The target is a phosphate ABC transporter substrate-binding protein from an unclassified gammaproteobacterium, possibly just one domain of it. Its site is a helical stretch of mixed basic and hydrophobic residues, with neighboring loops.

Target sequence: MLSMLFMMSVFSVVLAEPDEEDTFYIIVNKNNSIETITIGQLSRVFTKKTKKFDNGVAALPIAQRASRSVTQLFNLRVLKKNAKQLKYYWSRKMFSGSSKPPKALSSDMEVEKFVASLQNAIGYVSQLPTSTQVKVLTVEP

Starting minibinder, 63 residues: ESEFKRRLRAILEYLKDQDDDTGEEFREILKEFFSRIKDPENIKAALEVLEEEEEKEEEEEED

Folding the sequences together gives this model.
């Protein structure tokens, strides 16, 4: 009783502190062969410095709209860019014609649906996915 | 419409999707790029996109 109550109390406080604004999950199609990805690979894929994962598999990055908290968290933690820096990065790329920003969807659900339909898609979401057609990657530093 | 002008419109649309302060950021980006634009047609295209966006901004503020 006491140990369970103590653990539930501590567990509840911890969950409240690191809620959905402090976390994100990287998802790919369940049929994609990759299981892990590094922060560096994520950054290169989502800035389109590469079009493939390290194992040669094609990578199609799917973002969420800039107004989403998960997008801001991903950009800071993975891309190391605030909103202003990212706007300048993509404006330069579009100006030169070399690339365009990833497709930006409006919700976790839309990202899940898109990733479920495309074997090479990779996206991020704020909560664990509910679809059995996607899987969560292990993110390594 | 030229390919260059289409790229500028794509940049403007991208910036509008990011936040509310797009006009100043677009002008800052164009300032950086103007020193690289040597073709008079491309300079004209950039000024046209700027004028069109300023007109839209004025309409939105009045409405």
């Amino acid at each position: 009783m006491l140990s369970m109550l103590f653990m539930m109390s501590v567990f509840s406080v911890v969950l409240a502190e690191p809620d959905e604004e402090d976390t994100f999950y990287i998802i790919v199609n369940k049929n994609n062969s990759i299981e892990t990805i590094t922060i560096g690979q994520l950054s290169r894929v989502f800035t389109k410095k590469t079009k493939k994962f390290d194992n040669g598999v094609a990578a199609l990055p799917i973002a969420q709209r800039a107004s989403r908290s998960v997008t801001q968290l991903f950009n800071l933690r993975v891309l190391k860019k605030n909103a202003k820096q990212l706007k300048y990065y993509w404006s330069r790329k579009m100006f030169s014609g070399s690339s365009k920003p990833p497709k930006a969807l409006s919700s976790d659900m839309e990202v899940e649906k898109f990733v479920a339909s495309l074997q090479n898609a990779i996206g991020y979401v704020s909560q664990l996915p509910t679809s059995t057609q996607v899987k969560v990657l292990t993110v390594e530093p | 419409e030229s390919e260059f002008k289409r790229r500028l419109r794509a940049i403007l649309e991208y910036l509008k999707d990011q936040d509310d302060d797009t006009g100043e950021e677009f002008r800052e980006i164009l300032k950086e790029f103007f020193s690289r634009i040597k073709d008079p047609e491309n300079i004209k295209a950039a000024l046209e996109v700027l004028e069109e966006e300023e007109e839209k901004e004025e309409e939105e503020e009045e409405d």

The structures and binding changes here all came from computation, not experiment. Each step mutated binder residues in the best design so far; the residues they touched are the target's.

The first step changed Arg7 to Asp, Ile11 to Leu, Glu25 to Ser and Arg36 to His. Arg7 had hydrogen-bonded to the Phe95 backbone, Ile11 lay against Ser91, Met94 and Phe95, Glu25 paired with Lys87, and Arg36 sat near Arg92. This variant was a much weaker predicted binder. It had no reliable docked structure, so the cause stayed unclear.

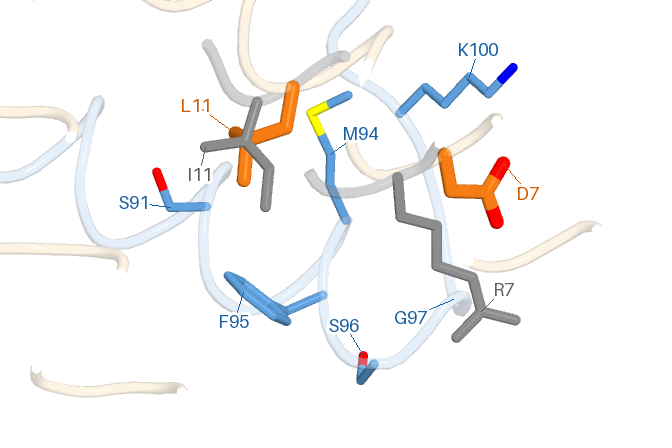
Ile11 to Leu and Arg7 to Asp near Ser91, Met94, Phe95 and Gly97, with old side chains gray, new ones orange and target residues blue. These views use one predicted model apiece and draw its polar contacts as dashes; a bond that most other predictions lack is treated as absent in the text.

Next came Leu8 to Met, Gln18 to Lys, Glu28 to Ser and Ile37 to Thr. Leu8 and Ile37 had touched Phe95, Gln18 met Lys87, and Glu28 grazed Tyr88. Predicted affinity fell sharply, and the placement became uncertain. Putting lysine beside Lys87 or polar threonine beside Phe95 may have contributed.

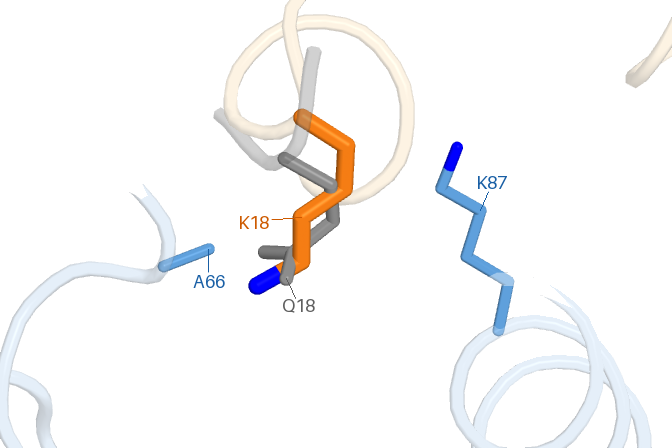
Gln18 to Lys, with the target's Ala66 and Lys87.

Step three changed Glu32 to Lys, at a salt bridge with Arg92, and Asp39 to Thr, in a loop without lasting target contact. The pair left modelled binding about the same and was not kept. Lys32 rested on Tyr88 instead, suggesting the bridge was dispensable.

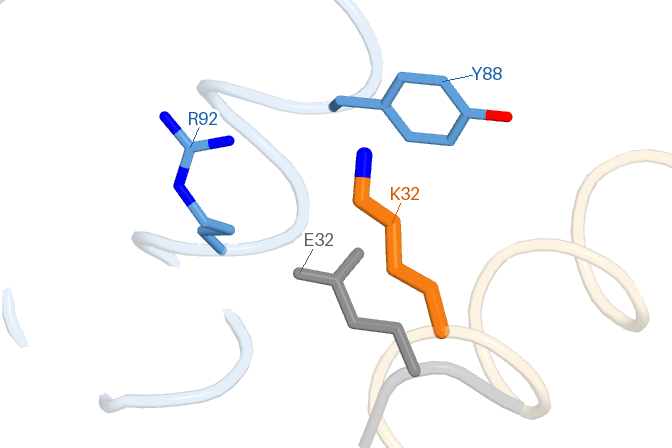
Glu32 to Lys, with the target's Tyr88 and Arg92.

Step four was Ser35 to Gly, at a helix 2 position that did not engage the target. The computed verdict was neutral, so serine stayed. Glycine made no lasting contact either.

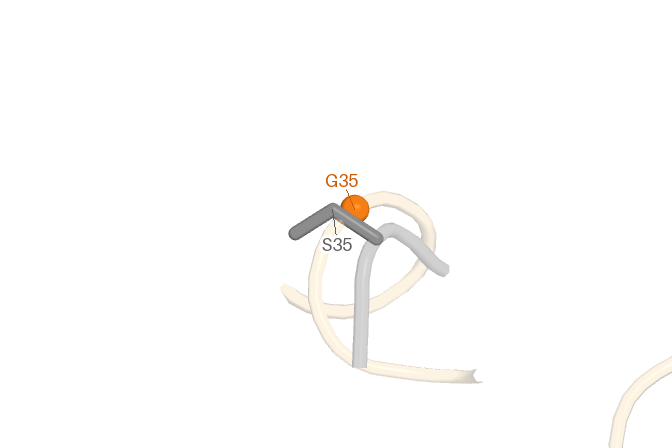
Ser35 to Gly, with no target residue close enough to draw.

Step five combined Phe4 to His, Leu8 to Arg, Asp19 to Asn and Arg36 to Met. Phe4 and Leu8 had rested on Phe95, Asp19 paired with Lys87, and Arg36 neighbored Arg92. The result was a weaker predicted binder with no dependable pose. Polar replacements around Phe95 were a plausible cause, though not isolated.

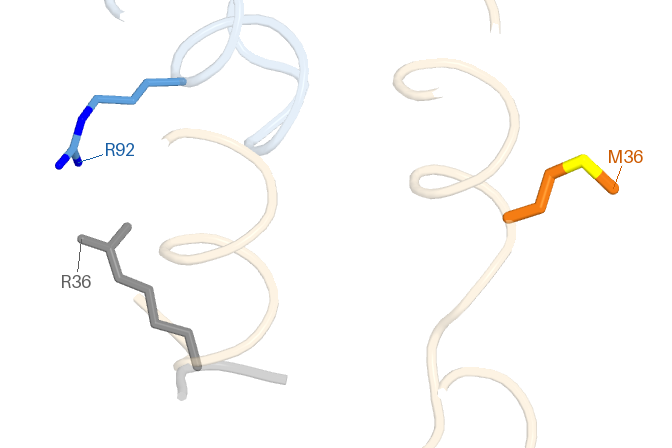
Arg36 to Met near the target's Arg92, with the variant laid onto the earlier design's pose.

Step six changed Asp17 to Glu and Arg36 to Glu. Asp17 had only brushed Arg65, while Arg36 still held its positive charge near Arg92. Predicted affinity rose greatly, making this the best design so far. Glu36 formed a salt bridge with Arg92, and Glu17 had no lasting contact. Turning repulsion into attraction was the likely explanation, although neither mutation was tested alone.

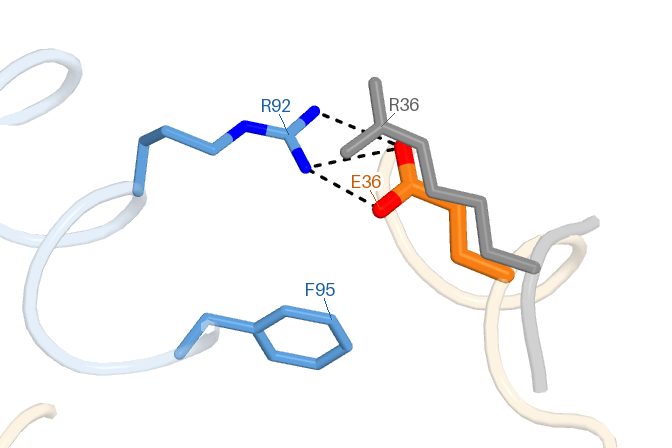
Arg36 to Glu, with the target's Arg92 and Phe95.

Step seven tried Phe4 to Leu, Arg7 to Tyr, Tyr14 to Met and Glu32 to Leu. Phe4 had touched Phe95, Arg7 ran along Met94 to Gly97, Tyr14 contacted Lys87, Trp90, Met94 and Pro101, and Glu32 now lay on Tyr88. Together these severely impaired modelled binding and left the pose unresolved. Losing the aromatic rings at 4 and 14 may have cost packing.

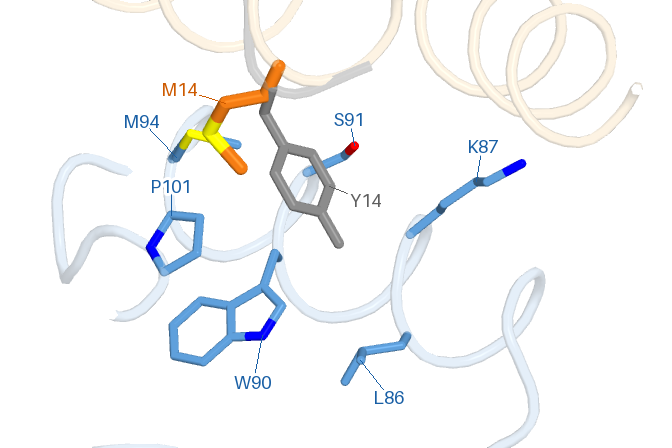
Tyr14 to Met near the target's Lys87, Trp90, Met94 and Pro101, with the variant laid onto the earlier design's pose.

Step eight brought Gln18 to Asn, Asp20 to Tyr, Glu25 to Asp and Glu53 to Val. Gln18 and Glu25 had both contacted Lys87; loop residue Asp20 and helix 3 residue Glu53 were not engaged. The computed effect on binding was stabilizing, and all four were carried forward. Asn18 hydrogen-bonded to the Ala66 backbone, Tyr20 lay against Ala66 and Lys87, Asp25 kept the salt bridge, and Val53 stayed clear. The binder's Glu17 also reached Arg65, Lys103 and Ala104. A broader hold on the target's loops probably helped, but no one mutation could be credited.

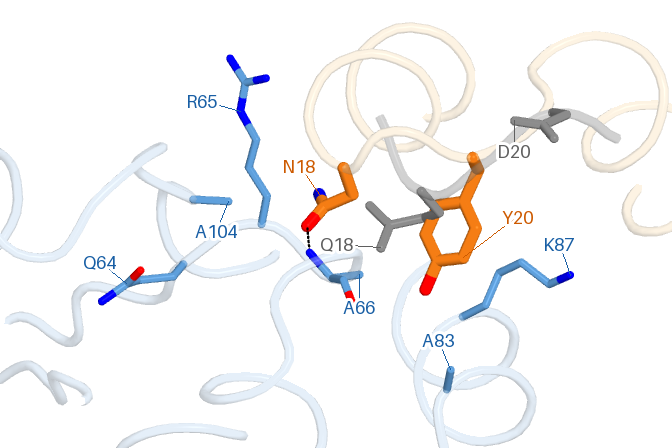
Gln18 to Asn and Asp20 to Tyr, with target residues including Arg65, Ala66 and Lys87.

Step nine was Tyr14 to Val alone, replacing the helix 1 ring that lay against Lys87, Trp90, Met94 and Pro101. This variant was predicted to bind far more weakly. Valine still touched Met94 and Pro101 but lost Lys87 and Trp90, and the binder's Arg7 slipped off Ser96 and Gly97. The short branched side chain probably could not span this surface, and it also suits helices poorly.

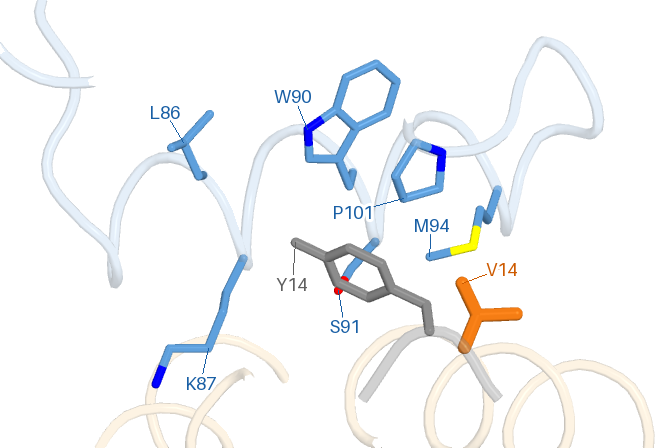
Tyr14 to Val, with the target's Lys87, Trp90, Met94 and Pro101.

Step ten changed Glu13 to Lys, Asn18 to Gln, Asp19 to Gly and Thr22 to Pro. Asn18 had held the Ala66 backbone, Asp19 now bonded to Arg65 and Ser67, and the other two had no lasting contacts. Predicted affinity went down. Gln18 kept the Ala66 hydrogen bond, Gly19 lost its partners, and Lys13 and Pro22 stayed unengaged. Which mutation mattered was not resolved.

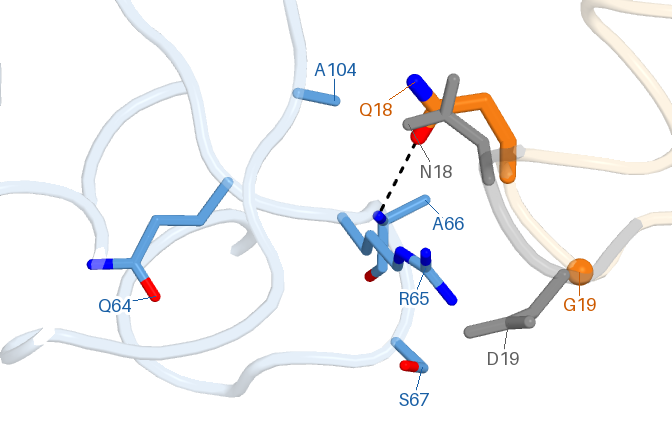
Asn18 to Gln and Asp19 to Gly, with the target's Arg65, Ala66 and Ser67.

Step eleven was Glu17 to Trp. The glutamate had paired with Lys103, touched Ala104 and hydrogen-bonded to Arg65 through backbone. The swap boosted modelled binding and became the best design so far. Trp17 lay against Arg65 and hydrogen-bonded to the Ala104 backbone, while the binder's Tyr20 gained a bond to the Ala83 backbone. An indole offers both a flat face for arginine and a hydrogen-bond donor, which apparently outweighed an exposed salt bridge.

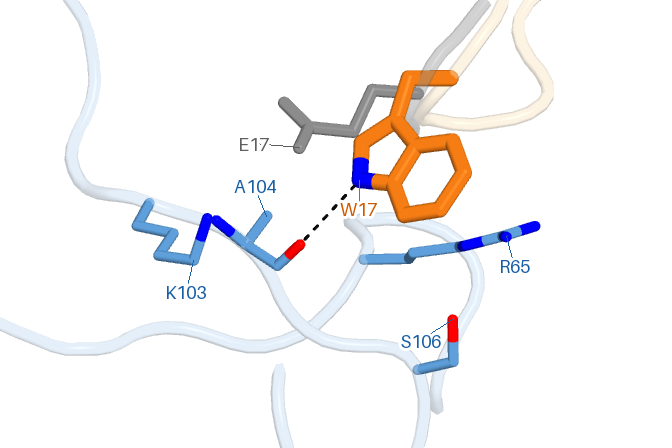
Glu17 to Trp, with the target's Arg65, Lys103, Ala104 and Ser106.

Step twelve paired Asp19 to Gly with Asp39 to Ser. Asp19 had bonded to Arg65 and Ser67, while Asp39 was unengaged. The computed verdict was neutral, and neither was kept. Both replacements lacked lasting contacts, so Asp19's bonds seemed to add little, and their loss alone probably did not explain step ten.

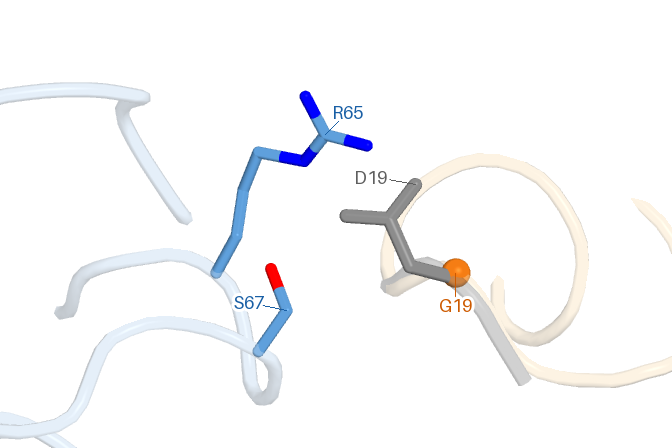
Asp19 to Gly, with the target's Arg65 and Ser67.

Step thirteen changed Asn18 to Leu, where the amide had hydrogen-bonded to the Ala66 backbone. This made a much weaker predicted binder that could not be placed reliably. Leucine is similar in size but cannot form that bond, so it may have left a backbone polar group covered without a partner.

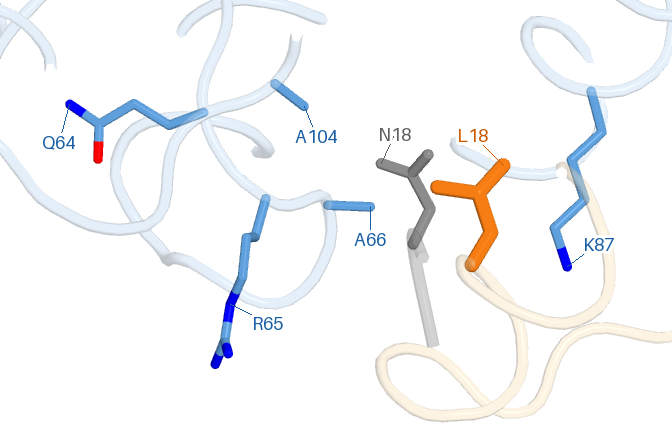
Asn18 to Leu, with target residues including Arg65, Ala66 and Lys87.

Step fourteen tested Thr22 to Pro alone, at an unengaged position early in helix 2. Predicted affinity stayed about level, and threonine remained. Pro22 was also off the interface, and helix starts often tolerate proline.

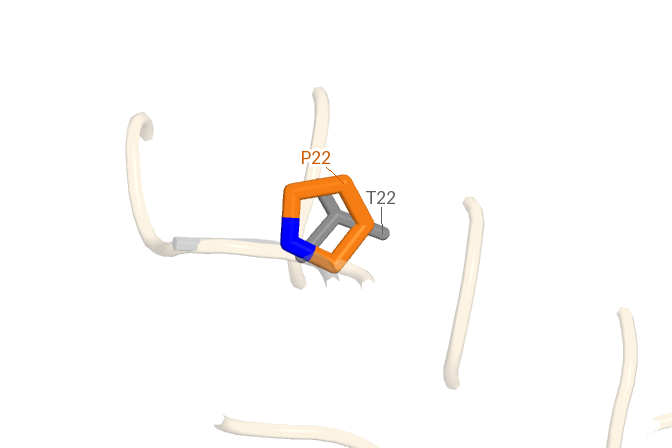
Thr22 to Pro, with no target residue close enough to draw.

Step fifteen revisited Glu32 to Lys, with the glutamate now resting on Tyr88. The swap did not appreciably alter modelled binding and was dropped. Lysine touched Tyr88 too, and the binder's Glu28 gained a hydrogen bond to it. As in step three, charge here seemed unimportant.

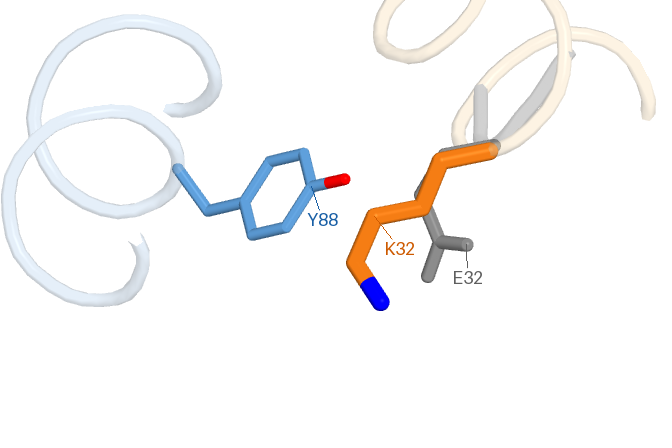
Glu32 to Lys, with the target's Tyr88.

Step sixteen combined Ile11 to Val, Asp19 to Glu, Glu36 to Asp and Ile37 to Tyr. Ile11 had touched Ser91, Met94 and Phe95, Asp19 held Arg65 and Ser67, Glu36 paired with Arg92, and Ile37 met Phe95. The computed effect on binding was destabilizing. Glu19 and Tyr37 kept those partners, but Val11 lost Ser91 and Asp36 lost Arg92. Shorter reach at 11 or 36 was a reasonable suspect.

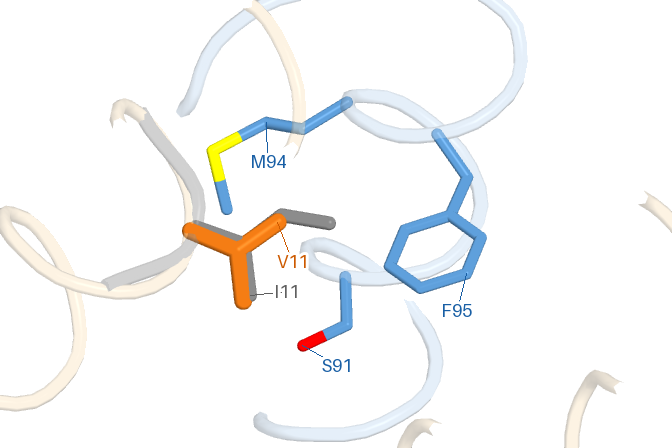
Ile11 to Val, with the target's Ser91, Met94 and Phe95.

The overall best was the step eleven design, predicted to bind far better than the start, with a confidently modelled interface. It carried Trp17, Asn18, Tyr20, Asp25, Glu36 and Val53.

Final sequence: ESEFKRRLRAILEYLKWNDYDTGEDFREILKEFFSEIKDPENIKAALEVLEEVEEKEEEEEED

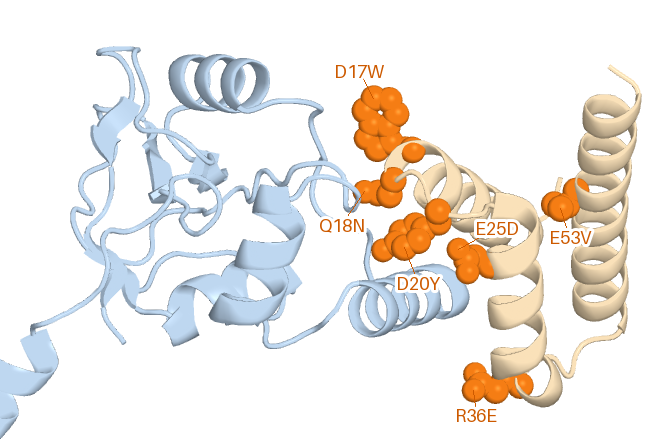
The final complex, with the target pale blue, the binder pale orange and side chains differing from the start as orange spheres.

The predictions favor a hydrophobic cluster around the target's Phe95, supplied by the binder's Phe4, Leu8, Ile11, Phe33 and Ile37, with Arg7 bonding to nearby backbone. Single mutations supported a large aromatic at 14 against Trp90 and Met94, tryptophan at 17 against Arg65, and a hydrogen-bonding amide at 18 for Ala66. Combined mutations suggested tyrosine at 20, an acid at 25 for Lys87, and glutamate at 36, long enough to reach Arg92. Positions 19, 22, 32, 35 and 39 looked tolerant. The predictions argue against shrinking 14 or putting leucine at 18 and, less certainly, against polar residues around Phe95 or positive charge facing Lys87 and Arg92.